Side-chain replacements in a minibinder against dynein light chain

The starting design is a helical minibinder of 94 residues that sits against dynein light chain from Alveolata, using its fourth helix, the end of its first helix and the loop that follows. All structures and outcomes described here are computed rather than measured.

Target sequence: MGESSTSREFQLPAVVAKGVDMSRERAAFAVEAAKKGYIALLKNDLKYWQEAAQMLKEEFDASFGGSWHVIVGQHFGAYVTHEAKQMIYIAIGPVHFLIYRHG

Starting design: ESFKEELQNLDLDTSNINEEEAEQLHGLIVKAAEAFRKVYEAGGEDEELEEIAEKKFAEGLEAFKYYFPGLDEETSYDWVEFFVNRAMYSLEDQ

Predicted structure:
């Protein structure tokens, strides 16, 4: 039991933090959450971008509280109001994650 | 679910690729994945297998760029890598 899932994680593309306004520790959490979302998309466990966005939002809300917002996609422009030190923009391969807190 | 439908679910612009062409592109991606699977099975130390896999990947990338000309080189590479990795997961389940 449990041997099959962990062998697939080693094939991840490099994780690129394209924009960081976040503490080192919380940014590391965000990177791990983005990896989980990317792997779920890669395995076809999630079919649509909004499912990955929901997954990350729920994890951030649960872990840090407040009102987190997540945008996931291949290509987008964004200019958002966010709380200081509560925003990160991550790319893993073609998948981009914008994660921020506001409200 | 067809490969064209997979492309559409991820919001890739499929206006320049039909079902048959998408299936052909998927075939190139699968061949690249099979080649990389052999590299992995050999422990990553067989340079001839790596060169074959890189050539198969490049063939898939050139086809992908032909059908998705609005994407830059880096983005196209990232998508081919994504689909090759997805195909490798499928092969692992066999």
């Amino acid at each position: 039991m449990g041997e099959s899932s962990t062998s697939r994680e080693f094939q991840l593309p490099a994780v690129v933090a394209k924009g960081v306004d976040m503490s080192r520790e919380r940014a590391a959490f965000a990177v791990e959450a983005a990896k989980k979302g990317y792997i779920a998309l890669l395995k076809n466990d999630l079919k649509y971008w909004q499912e990955a966005a929901q997954m990350l939002k729920e994890e951030f809300d649960a872990s840090f509280g407040g009102s987190w917002h997540v945008i996931v996609g291949q290509h987008f422009g964004a200019y958002v109001t966010h709380e200081a030190k509560q925003m990160i923009y991550i790319a893993i391969g073609p998948v981009h994650f914008l994660i921020y807190r506001h409200g | 679910e067809s490969f064209k439908e997979e492309l559409q679910n991820l919001d890739l612009d499929t206006s320049n690729i039909n079902e048959e062409e998408a299936e052909q592109l998927h075939g190139l991606i699968v061949k690249a994945a099979e080649a990389f699977r052999k590299v992995y099975e050999a422990g990553g130390e067989d340079e001839e297998l790596e060169e074959i896999a890189e050539k198969k990947f490049a063939e898939g990338l050139e086809a992908f760029k032909y059908y998705f000309p609005g994407l830059d080189e880096e983005t196209s590479y990232d998508w081919v890598e994504f689909f090759v990795n997805r195909a490798m997961y499928s092969l692992e389940d066999q």

Binder Asn9, Leu10 and Asp11 meet a patch formed by target Tyr48, Trp49 and Gln74. In helix 4, binder Asp78, Trp79 and Phe82 gather around target Pro94. Binder Phe82, Asn85, Arg86 and Tyr89 all touch Leu42, which projects from a target helix.

Trial 1. N85L replaces a helix 4 asparagine that rests on target Leu42. The predicted verdict on this variant is a greatly improved binder, and the replacement is carried forward. Leu85 keeps that contact and adds target Pro13, although binder Asp11 no longer lies against target Trp49. Leucine probably suits these two nonpolar neighbours better than a polar amide of similar size.

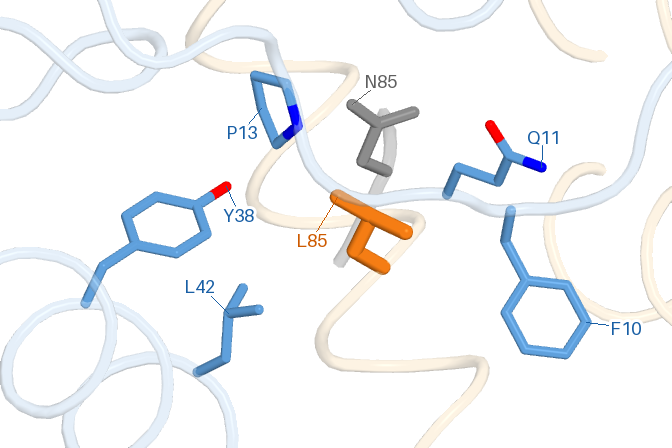
N85L beside target Phe10, Pro13 and Leu42, with the old side chain in gray, the new one in orange and target residues in blue. The close-ups each come from a single predicted structure, whose polar contacts are dashed; the text goes by what most predictions agree on, which may be fewer bonds.

Trial 2. R37L changes a helix 2 arginine that grazes target Phe10, and D78E lengthens an aspartate lying on target Gly93 and Pro94. With both, the modelled association seems to improve, and both are kept. Leu37 settles against target Phe10, while Glu78 retains the same partners. Binder Tyr40 gains a hydrogen bond to the backbone of target Gln11, and binder Arg86 loses one to that of target Leu42. Better nonpolar cover for the phenylalanine is a plausible cause, though this trial does not separate the replacements.

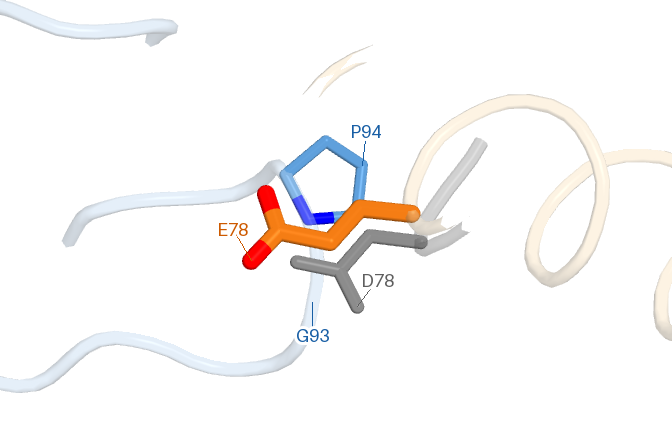
D78E beside target Gly93 and Pro94.

Trial 3. D11S alters a loop residue hydrogen-bonded to target Trp49 and Gln74, and E92W alters a helix 4 residue touching target Phe10. Applied to the best design so far, the pair is predicted to be binding-neutral and is not kept. Ser11 preserves both bonds, and Trp92 touches target Arg8 as well as Phe10. The added bulk apparently offers little, unless the two changes offset each other.

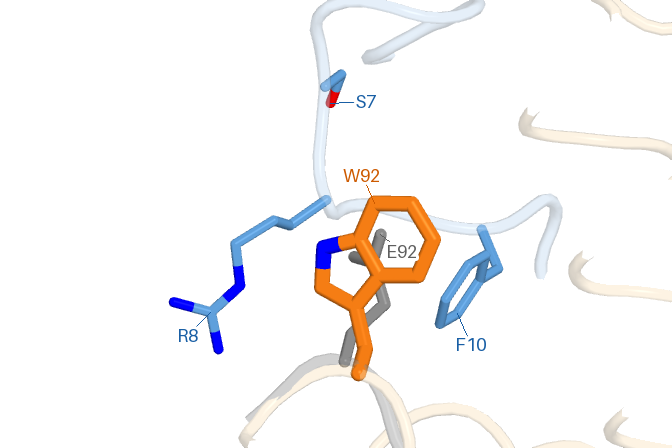
E92W beside target Ser7, Arg8 and Phe10.

Trial 4. L10D puts a charge in place of the helix 1 leucine that leans on target Trp49. In the prediction, this variant seems to bind less strongly than the best design so far, and it is dropped. Asp10 still touches the tryptophan and hydrogen-bonds to it and, through its own backbone, to target Gln74, but binder Asp11 loses its bond to target Trp49. A carboxylate is probably costly to strip of water beside an aromatic ring.

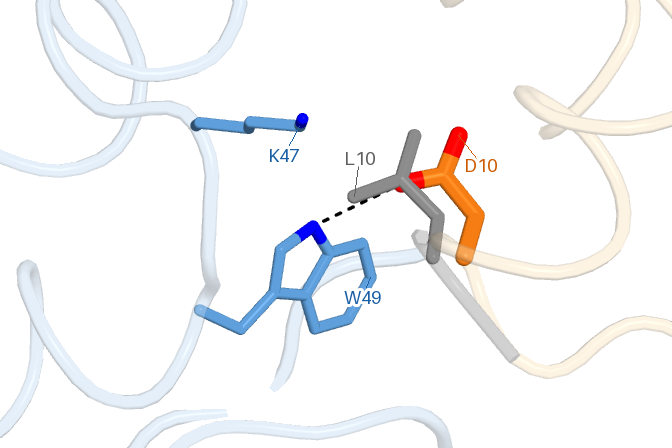
L10D beside target Lys47 and Trp49.

Trial 5. W79I shrinks a helix 4 tryptophan that spans target Trp49, Gln74 and Pro94. If the binder undergoes this replacement, the complex is expected to form less readily, so Trp79 stays. Ile79 reaches only the proline, and the backbone of binder Asp11 loses its bond to target Gln74. Isoleucine appears too short to bridge these parts of the target.

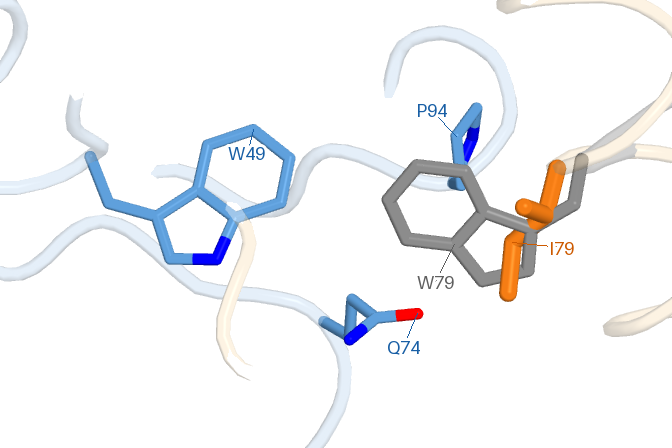
W79I beside target Trp49, Gln74 and Pro94.

Trial 6. L71Y replaces a loop leucine that has no consistent contact with the target. With it in place, predicted binding rises, and the replacement is carried forward. Tyr71 hydrogen-bonds to target Gln74, probably because its longer side chain brings a hydroxyl within reach where leucine has no polar group to offer.

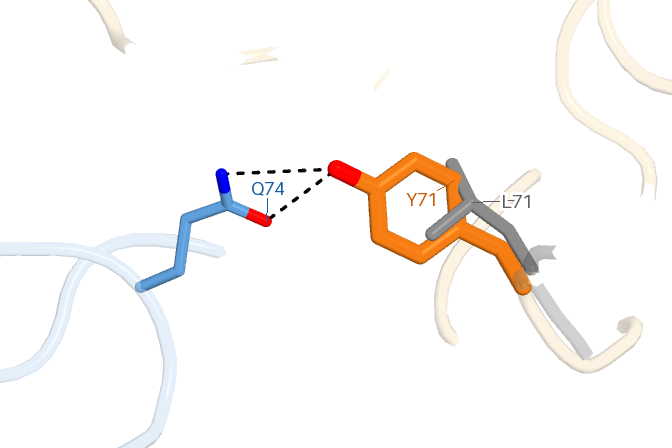
L71Y beside target Gln74.

Trial 7. E78D restores the starting aspartate where glutamate lies on target Gly93 and Pro94. The computed verdict is an equivalent binder, and Glu78 stays. Asp78 touches the same two residues. Length seems unimportant here, which points to R37L as the likelier source of the gain in trial 2.

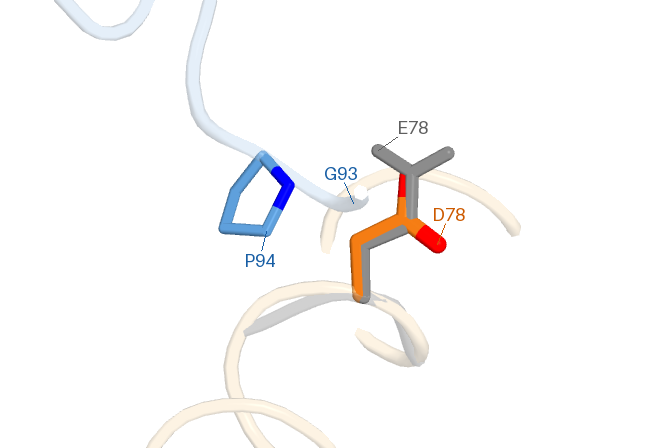
E78D beside target Gly93 and Pro94.

Trial 8. N9R replaces a helix 1 asparagine that rests against target Tyr48. With this change, the modelled association seems to hold, and Asn9 is retained. Arg9 keeps the tyrosine contact, touches target Lys47 and hydrogen-bonds to its backbone. The cost of ordering a flexible, positive side chain near a lysine may cancel these additions.

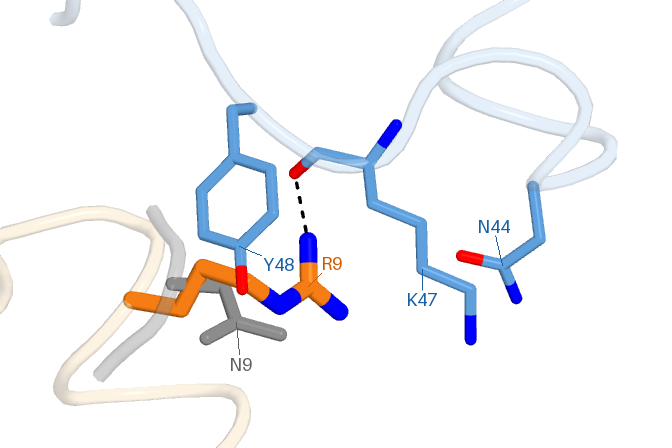
N9R beside target Asn44, Lys47 and Tyr48.

Trial 9. E81M and Y89E alter helix 4, where the glutamate touches target Pro13 and the tyrosine covers target Phe10, Leu42 and Lys43. Applied to the best design so far, the pair disfavors predicted binding and is dropped. Met81 makes no lasting contact, and Glu89 only brushes target Leu42 and Lys43. Binder Leu37 loses target Phe10, and binder Tyr40 its bond to target Gln11, although binder Leu85 now touches that glutamine and binder Arg86 regains its bond to target Leu42. Removing the tyrosine ring may loosen the cluster around target Phe10, but neither replacement is tested alone.

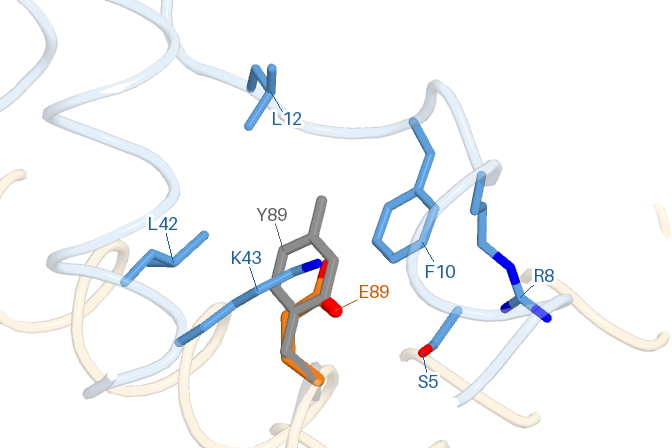
Y89E beside target Arg8, Phe10, Leu42 and Lys43.

Trial 10. N9D turns the amide next to target Tyr48 into an acid. As modelled, the variant seems to bind about as strongly as the best design so far, which is unchanged. Asp9 touches target Lys47 and Tyr48. Since opposite charges fare alike, charge at this position probably matters little.

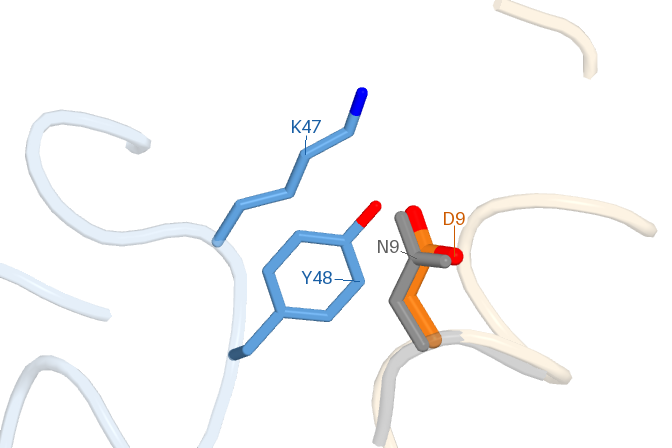
N9D beside target Lys47 and Tyr48.

Trial 11. E78G removes the side chain lying over target Gly93 and Pro94. If the binder undergoes this replacement, the complex is expected to form as readily as before, and Glu78 is retained. Gly78 only skims the proline, and binder Phe82 loses touch with it. These contacts appear to contribute little.

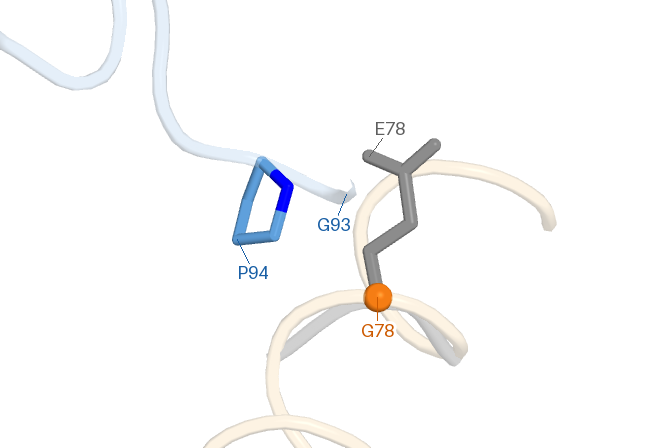
E78G beside target Gly93 and Pro94.

Trial 12. E92D shortens a glutamate that now touches target Arg8 and Phe10 and forms a salt bridge with the arginine. With it in place, predicted binding stays level, and it is not adopted. Asp92 keeps both contacts and the salt bridge, so either acid seems long enough.

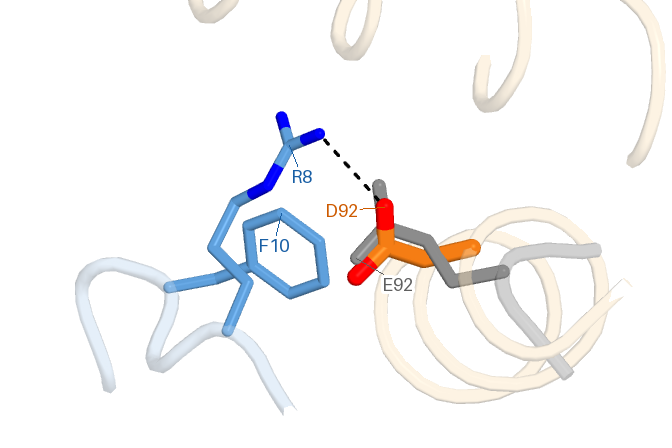
E92D beside target Arg8 and Phe10.

Trial 13. L10Q replaces the leucine that lies on target Trp49 and bonds to it through the binder backbone. The predicted verdict is an impaired binder, so Leu10 stays. Gln10 hydrogen-bonds to target Trp49 and, by its backbone, to target Gln74, but no longer lies against the ring. Binder Asn9 leaves target Tyr48, and binder Asp11 loses both its bonds. A neutral amide falls short as the acid does, suggesting a need for nonpolar surface here.

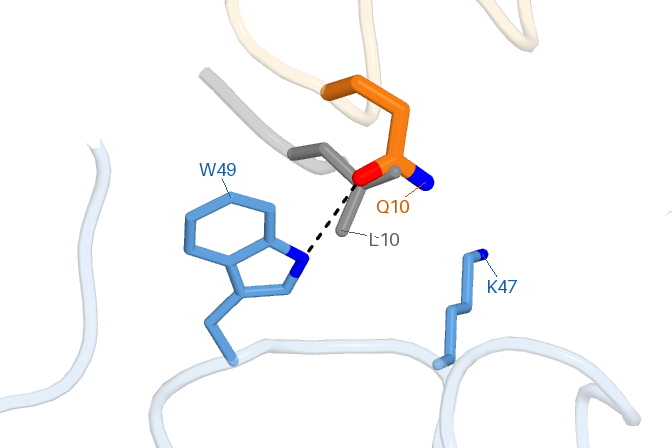
L10Q beside target Lys47 and Trp49.

Trial 14. E78L puts a nonpolar side chain where glutamate meets target Gly93 and Pro94. With this change, the computed association seems to hold, and Glu78 remains. Leu78 has the same partners, which suggests that this stretch of target loop is largely indifferent to the chemistry offered from this position.

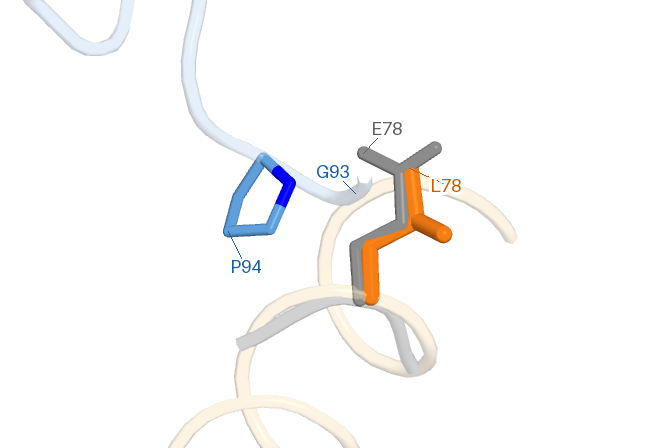
E78L beside target Gly93 and Pro94.

Trial 15. D11W enlarges the loop aspartate that hydrogen-bonds to target Trp49 and, through its backbone, to target Gln74. Applied to the best design so far, it is binding-neutral in the prediction and is not kept. Trp11 preserves the backbone bond and rests on target Trp49 instead of bonding to it, while binder Glu1 comes to touch target Lys47. Contact between the tryptophans may make up for the lost bond.

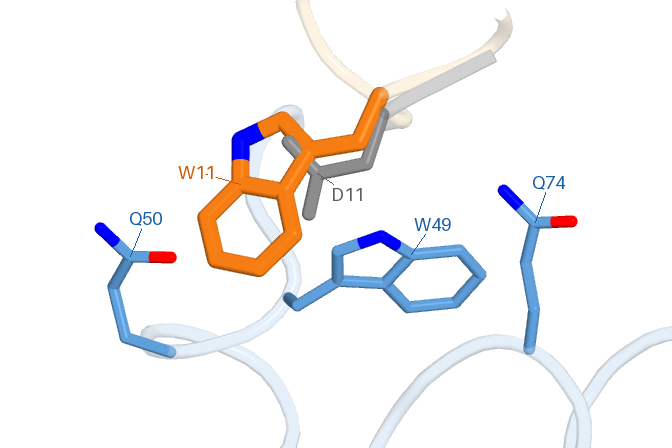
D11W beside target Trp49, Gln50 and Gln74.

Trial 16. L12S changes a loop leucine that grazes target Gln74, and W79L changes the tryptophan spanning target Trp49, Gln74 and Pro94. As modelled, this variant seems to bind far less strongly than the best design so far, and it is dropped. Ser12 has no stable contact, Leu79 misses target Trp49, and binder Asp11 loses both its bonds. Trial 5 makes the missing tryptophan a likely cause, though the serine may add to the loss.

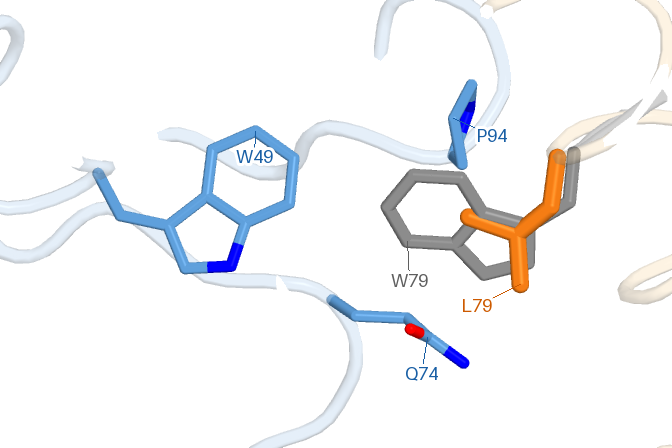
W79L beside target Trp49, Gln74 and Pro94.

Trial 17. L12V trims the same leucine near target Gln74, and F82M replaces a helix 4 ring seated among target Tyr38, Leu41, Leu42, Pro94 and Val95. If the binder undergoes both, the complex is expected to form about as readily, and neither is adopted. Val12 still grazes the glutamine, while Met82 gives up the two leucines and keeps the other partners. A flexible nonpolar chain may fill enough of this hollow to stand in for the ring.

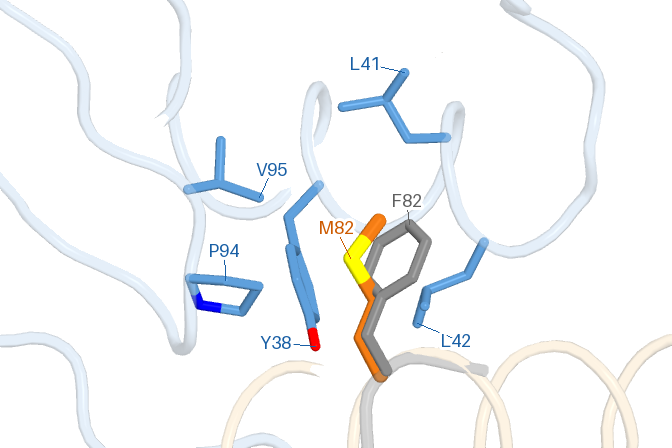
F82M among target Tyr38, Leu41, Leu42, Pro94 and Val95.

Trial 18. D11Y replaces the aspartate bonded to target Trp49 and Gln74. With it in place, predicted binding stays level, and Asp11 remains. Tyr11 leans on the tryptophan and keeps the backbone bond to the glutamine. That bond survives every replacement tried here, which may explain the tolerance.

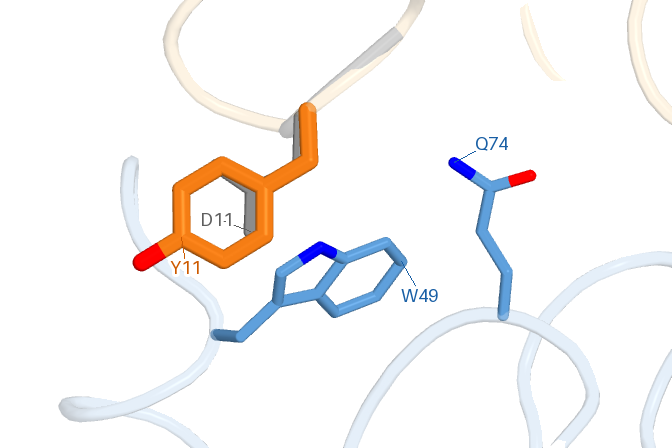
D11Y beside target Trp49 and Gln74.

Trial 19. L85W enlarges the leucine lying against target Pro13 and Leu42. The predicted verdict is a greatly impaired binder, and Leu85 stays. Trp85 touches target Met1, Phe10 and Leu42 but leaves the proline. Binder Tyr40 loses its bond to target Gln11, and binder Phe82 parts from target Pro94 and Val95. The indole is probably too large for the site and displaces neighbouring contacts.

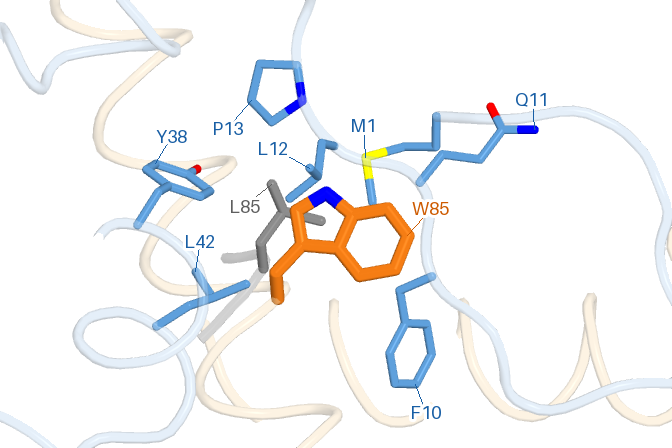
L85W beside target Met1, Phe10, Pro13 and Leu42.

The best design overall is that of trial 6, which carries R37L, L71Y, D78E and N85L. Its interface is modelled with confidence, and it is predicted to bind far better than the starting design.

Final design: ESFKEELQNLDLDTSNINEEEAEQLHGLIVKAAEAFLKVYEAGGEDEELEEIAEKKFAEGLEAFKYYFPGYDEETSYEWVEFFVLRAMYSLEDQ

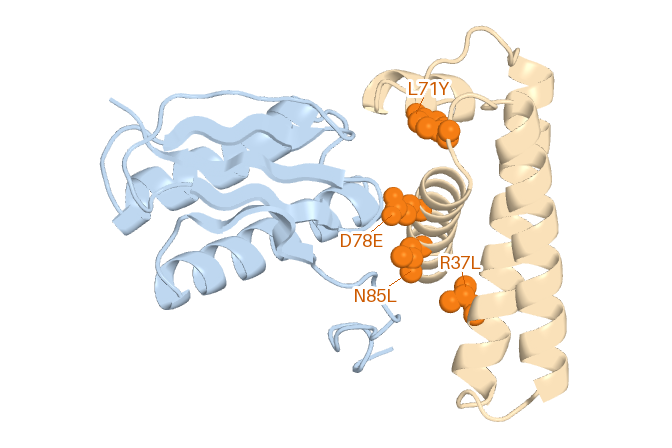
The whole final complex, with the target in pale blue, the binder in pale orange and the side chains that differ from the start as orange spheres.

Against this target, the predictions favor a largely nonpolar face on helix 4. Binder position 85 does best with a medium-sized hydrophobic side chain against target Pro13 and Leu42, and position 79 with a tryptophan reaching from target Pro94 to Trp49. Position 82 accepts phenylalanine or, alongside L12V, methionine. Away from that helix, they favor leucine at position 10 against target Trp49 and tyrosine at position 71 to bond with target Gln74. Binder Leu37 and Tyr89 appear useful around target Phe10, although that evidence comes from paired replacements.

Binder positions 9, 11, 78 and 92 tolerate every side chain tried, and extra contacts there bring no predicted gain. The predictions disfavor polar residues at position 10, smaller aliphatic residues at position 79, a bulky ring at position 85 and, less certainly, an acid in place of the aromatic ring at position 89.